# Side-chain swaps in a minibinder against a RelE/ParE family toxin

Target, a type II toxin-antitoxin system RelE/ParE family toxin from Paratractidigestivibacter sp.: MVRLLARAYEDLLGLDAHHGRTGGAEPFPSDVVIDKLRLLEEFPLAGPLHHDRYLADRGYRKLLADKWLAIYRVEGNDVLVARVFHQRADYLKGLKGAFGE

Starting minibinder, 94 residues: SDKTMQKFAKSLDKVDKKSSKEEKVKVGLSVLNAVRNGEASPKVAKQISEFTSLTVEEVKGMSSKELKEFLESYSDEELDQFNEFLKKVAKENQ

A model of the two together, with the target as the first chain:
Amino acid sequence: MVRLLARAYEDLLGLDAHHGRTGGAEPFPSDVVIDKLRLLEEFPLAGPLHHDRYLADRGYRKLLADKWLAIYRVEGNDVLVARVFHQRADYLKGLKGAFGE
Amino acid sequence: SDKTMQKFAKSLDKVDKKSSKEEKVKVGLSVLNAVRNGEASPKVAKQISEFTSLTVEEVKGMSSKELKEFLESYSDEELDQFNEFLKKVAKENQ
């Protein structure tokens, strides 16, 4: 089962809010990402392990959905989507800080 | 074009979980090379890009050896899922 964790949901809300101010007629980021996450229902290993060793060692993978990157891991029969970023965002510094508590 | 996946359909059907890693990589590489060479339709190229998380531009910029190494970096299970995904793409584009 594919599940959005609270922070991933908040990421999508933030991306959608920005899109509503600037995005015109293009689909909302949440719609694009959620549609692509259906791929993980059948193919949970589609996203490669994250290129960052700290994240990869913890089983984190990335899935590209248009220009958005979903960071997720597989836990038993669940796919846990932890975060969603723009593919070009410099997110690693903040993300590793959140996991390194 | 859609004809690309039709060309590989028989080869894809012969690969399963019991196949060697070399056999799985060979079939997957043939499809990635078709994307690299601009032979796959934009729709098929995009579907493959989204599975591998390599952009179409990245695939076109990689040598066949680099694409082979990418597929060889997959675990057996990852490669099985990729080849099952390619079978699905082939069926959808008949």

The site included the target's helical residues K36, L39 and E42 and a largely nonpolar loop from F43 to P48. All structures and outcomes here were computed, and none was measured at the bench.

At the start, binder helix 3 laid E50 against target K36 and F51 against F43 and A46. On binder helix 6, E78 touched L45 and formed a salt bridge with R61, while Q81 lay along F43, P44 and L45 and hydrogen-bonded to the L45 backbone. Binder F85 covered L39 and F43, and binder K88 paired with E42 and rested on F43. Each variant was built on the baseline, the best design up to that point.

## Variant 1: E to R at position 50, E to Y at position 78

With these swaps, the binder was predicted to hold the target far less firmly. Binder E50 had rested on target K36, and E78 had touched L45 and paired with R61. The variant had no reliable placement. Removing acids beside positive target residues may have hurt, but neither swap was isolated.

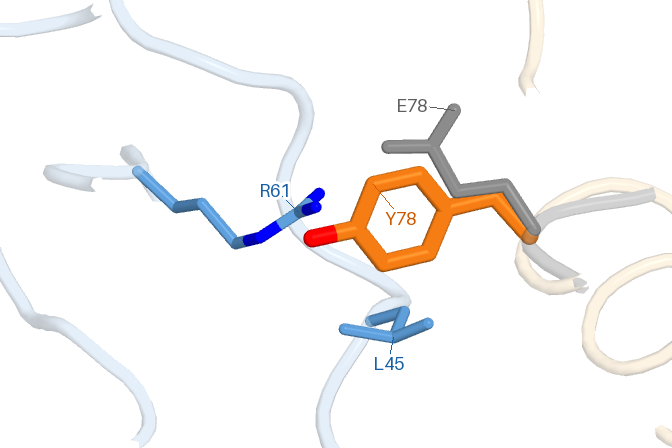
E to Y at position 78 near target L45 and R61, overlaid on the earlier pose, with the old side chain gray, the new one orange and target residues blue. The close-ups each come from a single predicted structure, whose polar contacts are dashed; the discussion ignores those that don't recur across predictions.

## Variant 2: E to S at position 50, F to L at position 85

The binder's predicted hold loosened, and its position became uncertain. Both swaps shrank a contacting side chain, so S50 may have fallen short of target K36, or L85 may have covered L39 and F43 less fully than the ring had.

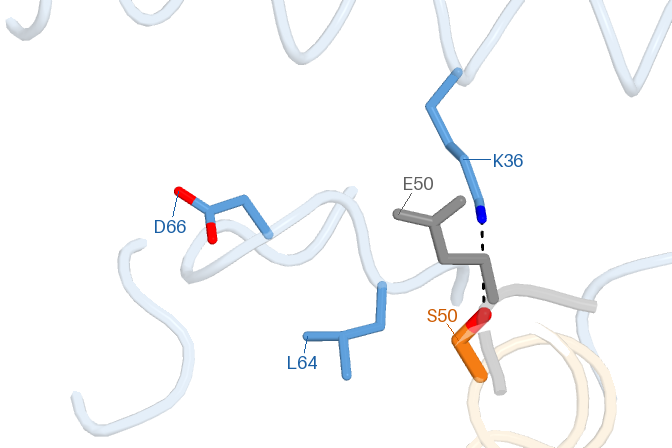
E to S at position 50, with target K36, L64 and D66.

## Variant 3: E to I at position 50, E to K at position 77

With I50 and K77 in place, the binder underperformed the baseline in the prediction and found no dependable pose. Binder E77, on helix 6, had only grazed target L45. Every replacement of E50 had removed an acid beside target K36, a plausible cost, though always alongside another swap.

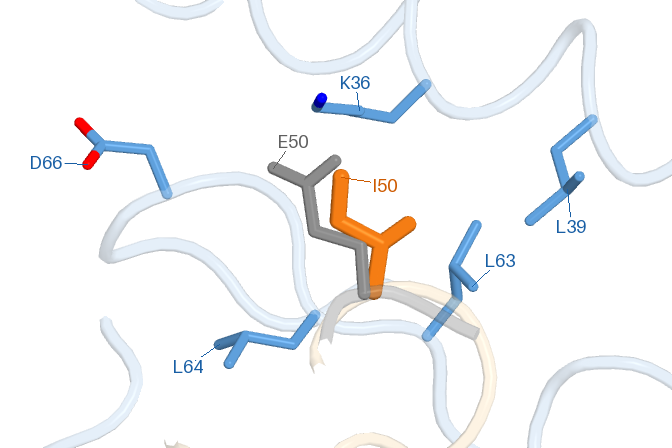
E to I at position 50, with target K36, L39, L63, L64 and D66.

## Variant 4: F to Y at position 51

Predicted recognition of the target improved greatly, and Y51 entered the baseline. The ring still lay against target F43 and A46, and no bond to its new hydroxyl appeared, so its own contacts did not explain the gain.

Nearby, the binder's S53 and E50 gained hydrogen bonds to target K36, the latter through backbone in place of packing, and E78 reached P48. Binder Q81 lost P44, and F85 lost L39. The hydroxyl may have helped by adjusting how the binder sat.

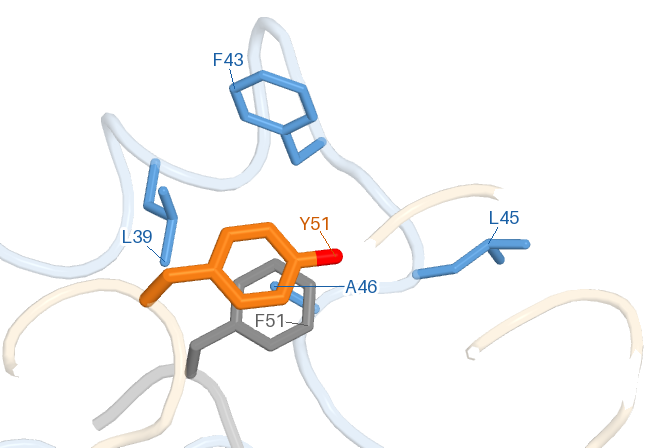
F to Y at position 51, with target L39, F43, L45 and A46.

## Variant 5: G to L at position 28, E to A at position 78

The binder was predicted to hold the target more firmly, and both swaps were carried forward. Position 28, in helix 2, made no lasting target contact before or after. Binder E78 had touched target P48, bonded to the L49 backbone and paired with R61, whereas A78 simply rested on L45.

The pose shifted, bringing binder S53 onto target L64 and F70 onto P48. E50 returned to packing on K36, the hydrogen bonds to K36 disappeared, and K88 stopped packing on E42. Alanine may have allowed a closer fit, or leucine may have steadied its helix better than glycine.

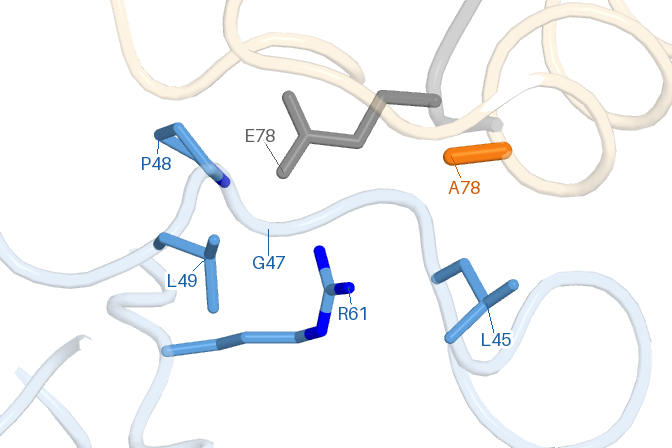
E to A at position 78, with target L45, G47, P48, L49 and R61.

## Variant 6: S to M at position 53

With this swap, the predicted hold loosened sharply. From a binder loop, S53 had nestled against target L64 and hydrogen-bonded to its backbone. Methionine, longer and lacking a hydroxyl, left no credible pose. This lone swap suggested that serine's size or its bonding mattered at the target's strand.

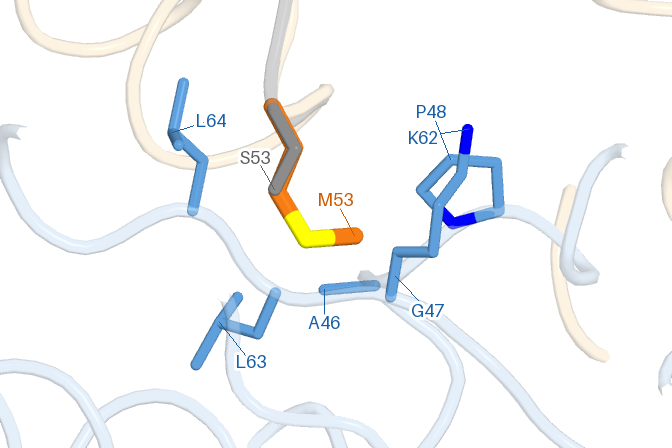
S to M at position 53, overlaid on the earlier pose, with target P48 and K62 to L64.

## Variant 7: R to K at position 36, K to E at position 65

With these swaps in place, the binder roughly matched the baseline in the prediction, and neither was kept. Binder positions 36 (helix 2) and 65 (helix 5) had no persistent target contact with either residue, which fitted the lack of effect.

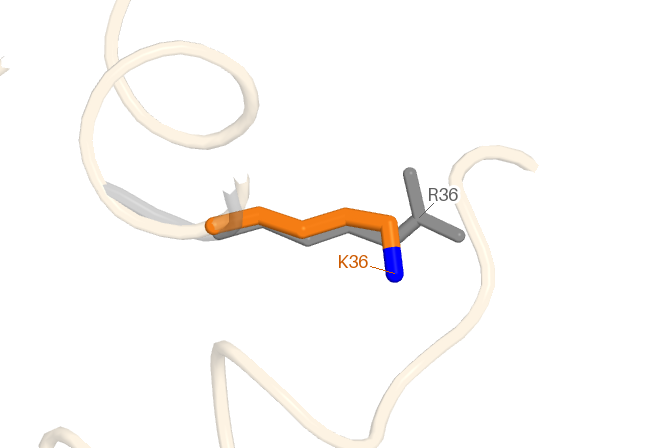
R to K at binder position 36, with no target residue close enough to draw.

## Variant 8: Y to Q at position 51, S to L at position 53

Predicted recognition deteriorated severely, with no trustworthy pose. Binder Y51 had covered target L39, F43 and A46, a nonpolar patch that probably suited glutamine poorly. L53 also removed the hydroxyl beside target L64, so either swap could have been responsible.

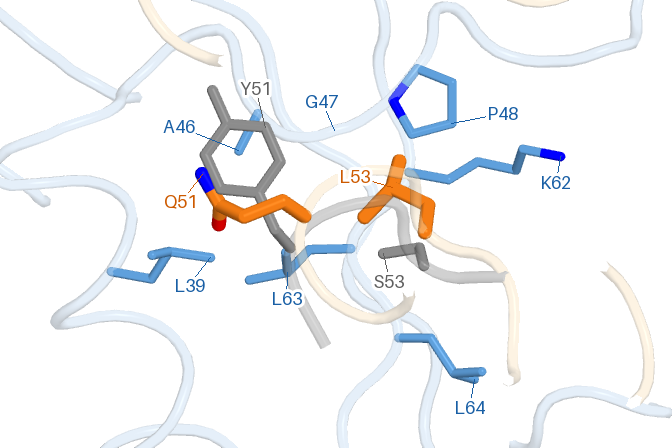
S to L at position 53 and Y to Q at position 51, overlaid on the earlier pose, with target L39, A46, P48 and L64.

## Variant 9: F to N at position 70, Y to I at position 74

The binder was predicted to hold the target much less firmly. F70, on helix 5, and Y74, in a loop, had both leaned on target P48, with Y74 also bonding to the A46 backbone. N70 still touched P48 and I74 touched A46 and P48, but the bond was gone.

The pose moved, pulling binder Y51 off target L39 and F43 and bringing E50 near the like-charged D66. Aromatic rings stack well on proline, and these two may have helped set the binder's angle.

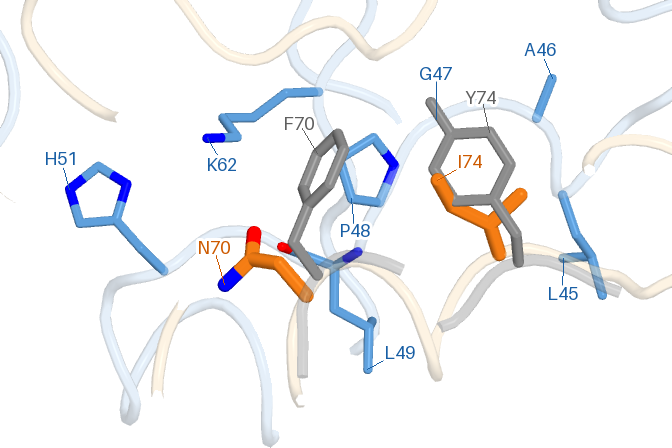
Y to I at position 74 and F to N at position 70, with the old binder overlaid on the new pose near target A46 and P48.

## Variant 10: S to A at position 53, A to L at position 78

The predicted hold loosened greatly, and the binder could not be placed with confidence. A53 lacked the hydroxyl that had faced target L64, while L78 added bulk where alanine had met L45. A lost bond and crowding were both plausible causes.

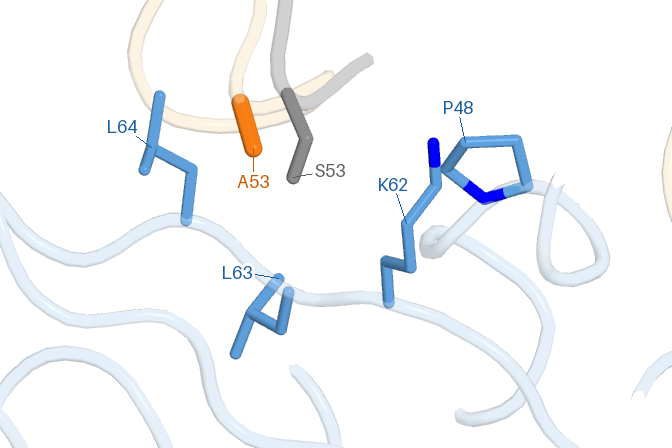
S to A at position 53, overlaid on the earlier pose, with target P48 and K62 to L64.

## Variant 11: A to S at position 78, K to R at position 88

With S78 and R88 in place, the binder fell far short of the baseline in the prediction. S78 still touched target L45, and R88 kept the salt bridge to E42 while adding contact with F43. These contacts did not account for the drop, although a hydroxyl against leucine may have been unfavorable.

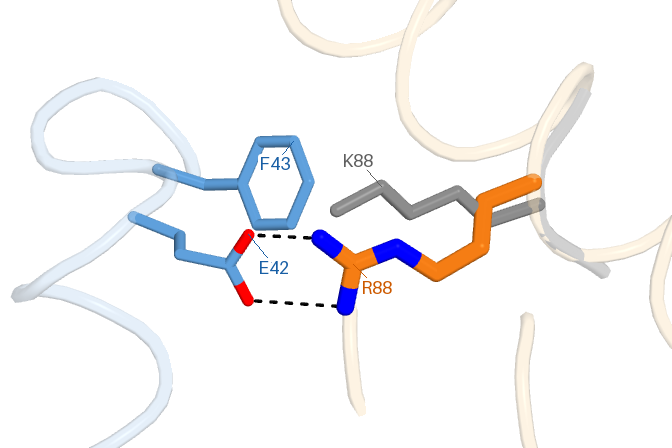
K to R at position 88, with target E42 and F43.

## Variant 12: S to N at position 53, A to E at position 78

Predicted recognition deteriorated sharply. Binder N53 left target L64 and bonded to K36, while E78 touched L45 and regained its salt bridge with R61. Binder F70 lost P48, and Y74 lost its bond to the A46 backbone. The new polar contacts apparently did not make up for those lost at the strand and loop.

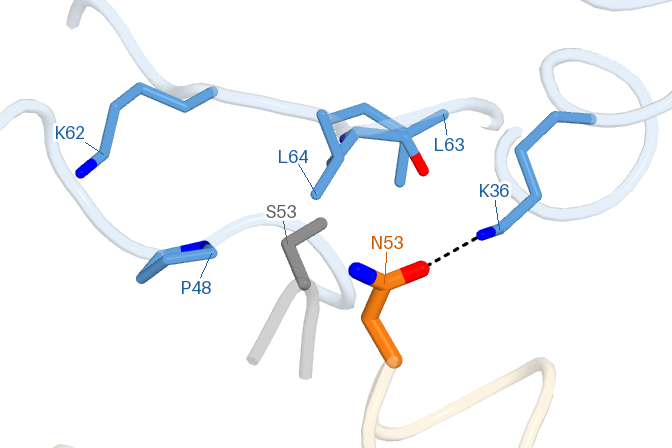
S to N at position 53, with target K36, P48 and K62 to L64.

## Variant 13: R to K at position 36, S to G at position 53

The binder was predicted to hold the target far less firmly and had no settled pose. The swap at binder position 36 had been tolerated in variant 7, which pointed toward G53. Glycine offered no side chain to target L64 and may have made the loop more flexible.

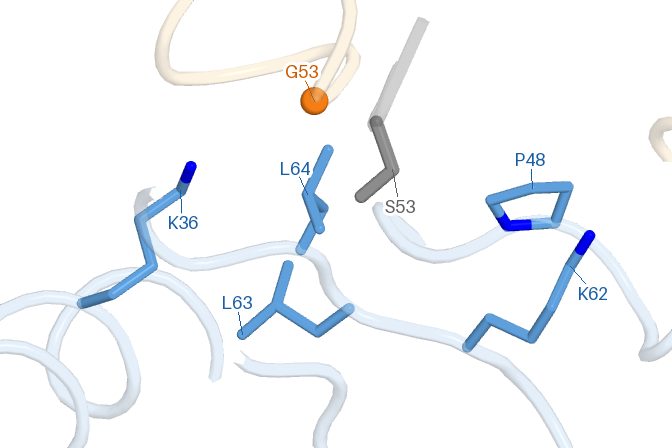
S to G at position 53, with target K36, P48 and K62 to L64.

## Variant 14: S to Y at position 53, F to L at position 70

The predicted hold loosened drastically, leaving the placement uncertain. Y53 retained a hydroxyl, but on a ring probably too long to reproduce serine's fit against target L64. L70 also removed a ring from target P48, so the cause remained ambiguous.

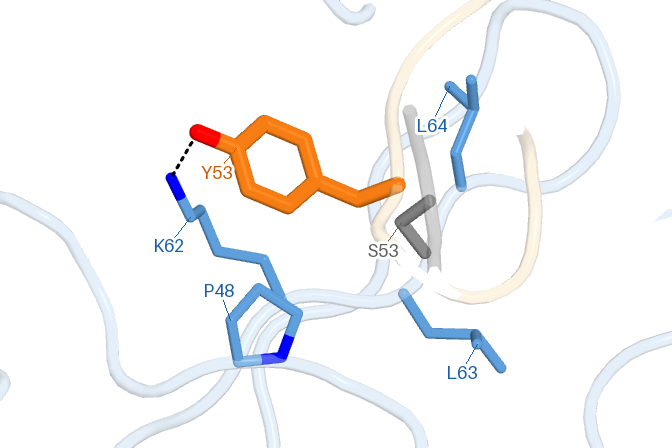
S to Y at position 53, with target P48 and K62 to L64.

## Variant 15: Y to F at position 51, A to L at position 78

With F51 and L78 in place, the binder underperformed the baseline by a wide predicted margin. The pose shifted, and F51 kept no stable contact where tyrosine had covered target L39, F43 and A46. L78 moved from L45 onto F43 and A46, Y74 lost A46 and P48, and E50 approached the acidic D66. Leucine may have displaced the ring, though variant 4 had already favored tyrosine on its own.

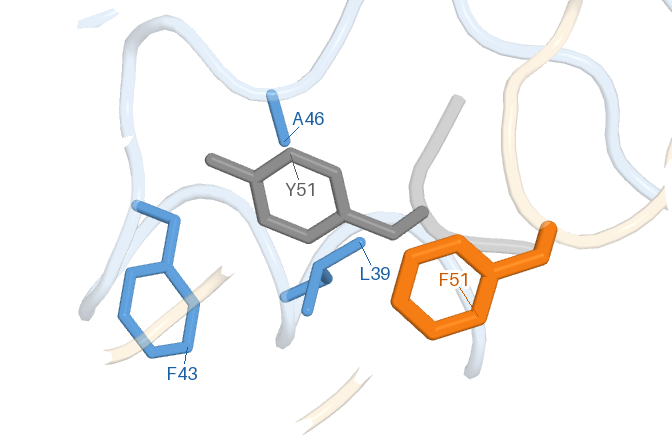
Y to F at position 51, with target L39, F43 and A46.

## Variant 16: Y to V at position 51, Y to F at position 74

Predicted recognition deteriorated greatly, and no convincing pose emerged. Valine was probably too short to span target L39, F43 and A46, and F74 lacked the hydroxyl likely behind the bond to the A46 backbone. Their effects could not be separated.

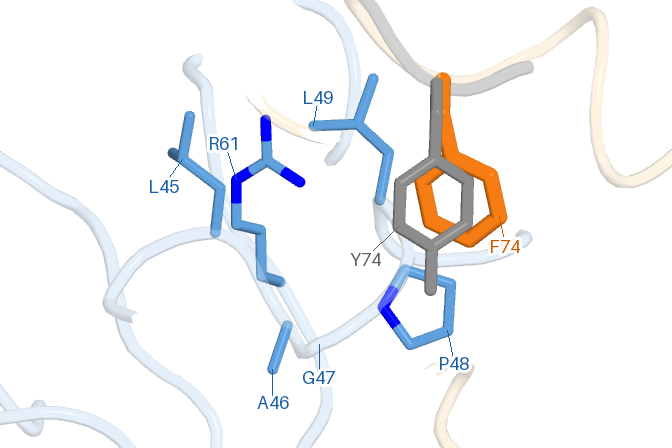
Y to F at position 74, overlaid on the earlier pose, with target L45 to L49 and R61.

## Variant 17: A to F at position 40, K to E at position 65

The binder was predicted to hold the target more firmly, and both swaps joined the baseline. Neither position 40, in a loop, nor position 65 touched the target consistently before or after. However, binder S53 gained a bond to the target K62 backbone, and E50 traded packing on K36 for a backbone hydrogen bond.

The benefit was presumably indirect. E65 had made little difference in variant 7, hinting at F40, but that swap was never tried alone.

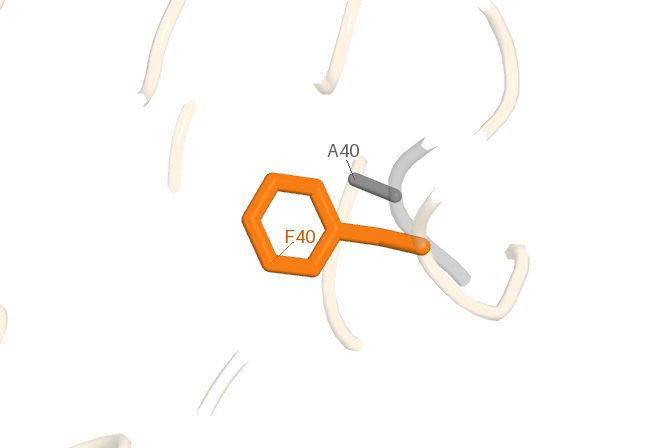
A to F at position 40, with no target residue close enough to draw.

## Variant 18: G to D at position 61, Y to F at position 74

The predicted hold loosened sharply. Binder position 61, in helix 4, stayed clear of the target. F74 kept target P48 but lost both the packing and the hydrogen bond at A46. Binder S53 stopped packing on L64 and met P48, while E50 exchanged its backbone bond to K36 for a salt bridge. The missing hydroxyl was a likely cause, although D61 could have disturbed the fold.

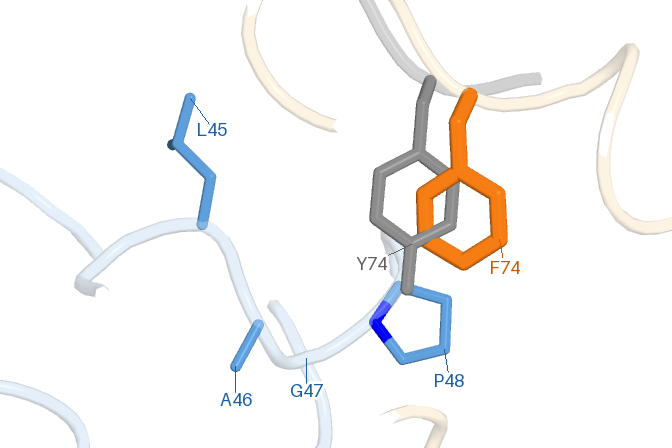
Y to F at position 74, with target L45 to P48.

## Variant 19: F to A at position 85

With A85 in place, the binder fell far below the baseline in the prediction and lost any dependable pose. F85 had covered target L39 and F43. A methyl group probably left too much of that nonpolar surface bare.

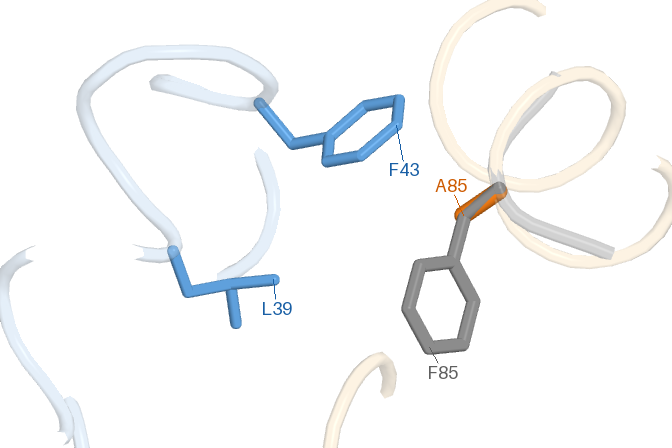
F to A at position 85, overlaid on the earlier pose, with target L39 and F43.

## The final design

Variant 17 was the best overall, with a confidently modelled interface and a predicted hold far stronger than the starting design's. It carried G to L at position 28, A to F at position 40, F to Y at position 51, K to E at position 65 and E to A at position 78.

Final sequence: SDKTMQKFAKSLDKVDKKSSKEEKVKVLLSVLNAVRNGEFSPKVAKQISEYTSLTVEEVKGMSSEELKEFLESYSDEALDQFNEFLKKVAKENQ

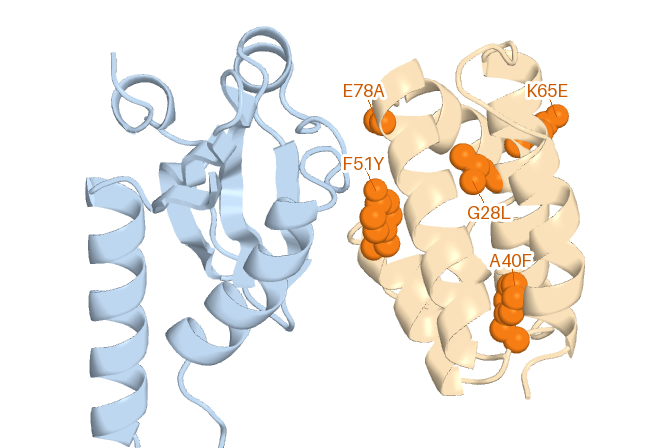
The final complex, with the target pale blue, the binder pale orange and side chains differing from the start as orange spheres.

## What this target wanted from a binder

The predictions favored aromatic cover for the target's nonpolar patch, with binder Y51 on L39, F43 and A46 and F85 on L39 and F43. They also favored small, polar S53 against the strand, where it packed on L63 and L64 and bonded to the K62 and L64 backbone. Single swaps supported these three choices.

Paired swaps gave less certain support for rings at binder positions 70 and 74 against target P48, tyrosine at 74 to bond with the A46 backbone, and small, nonpolar A78 against L45. Binder Q81 along F43 to L45 was never varied. At the edges, the favored design kept E50 beside target K36 and K88 paired with E42.

The predictions argued against replacing S53, shrinking the interface rings, removing either tyrosine's hydroxyl, or putting a larger or polar residue at position 78. An added salt bridge was no guarantee of a better predicted hold when contacts with the target's loop and strand were lost.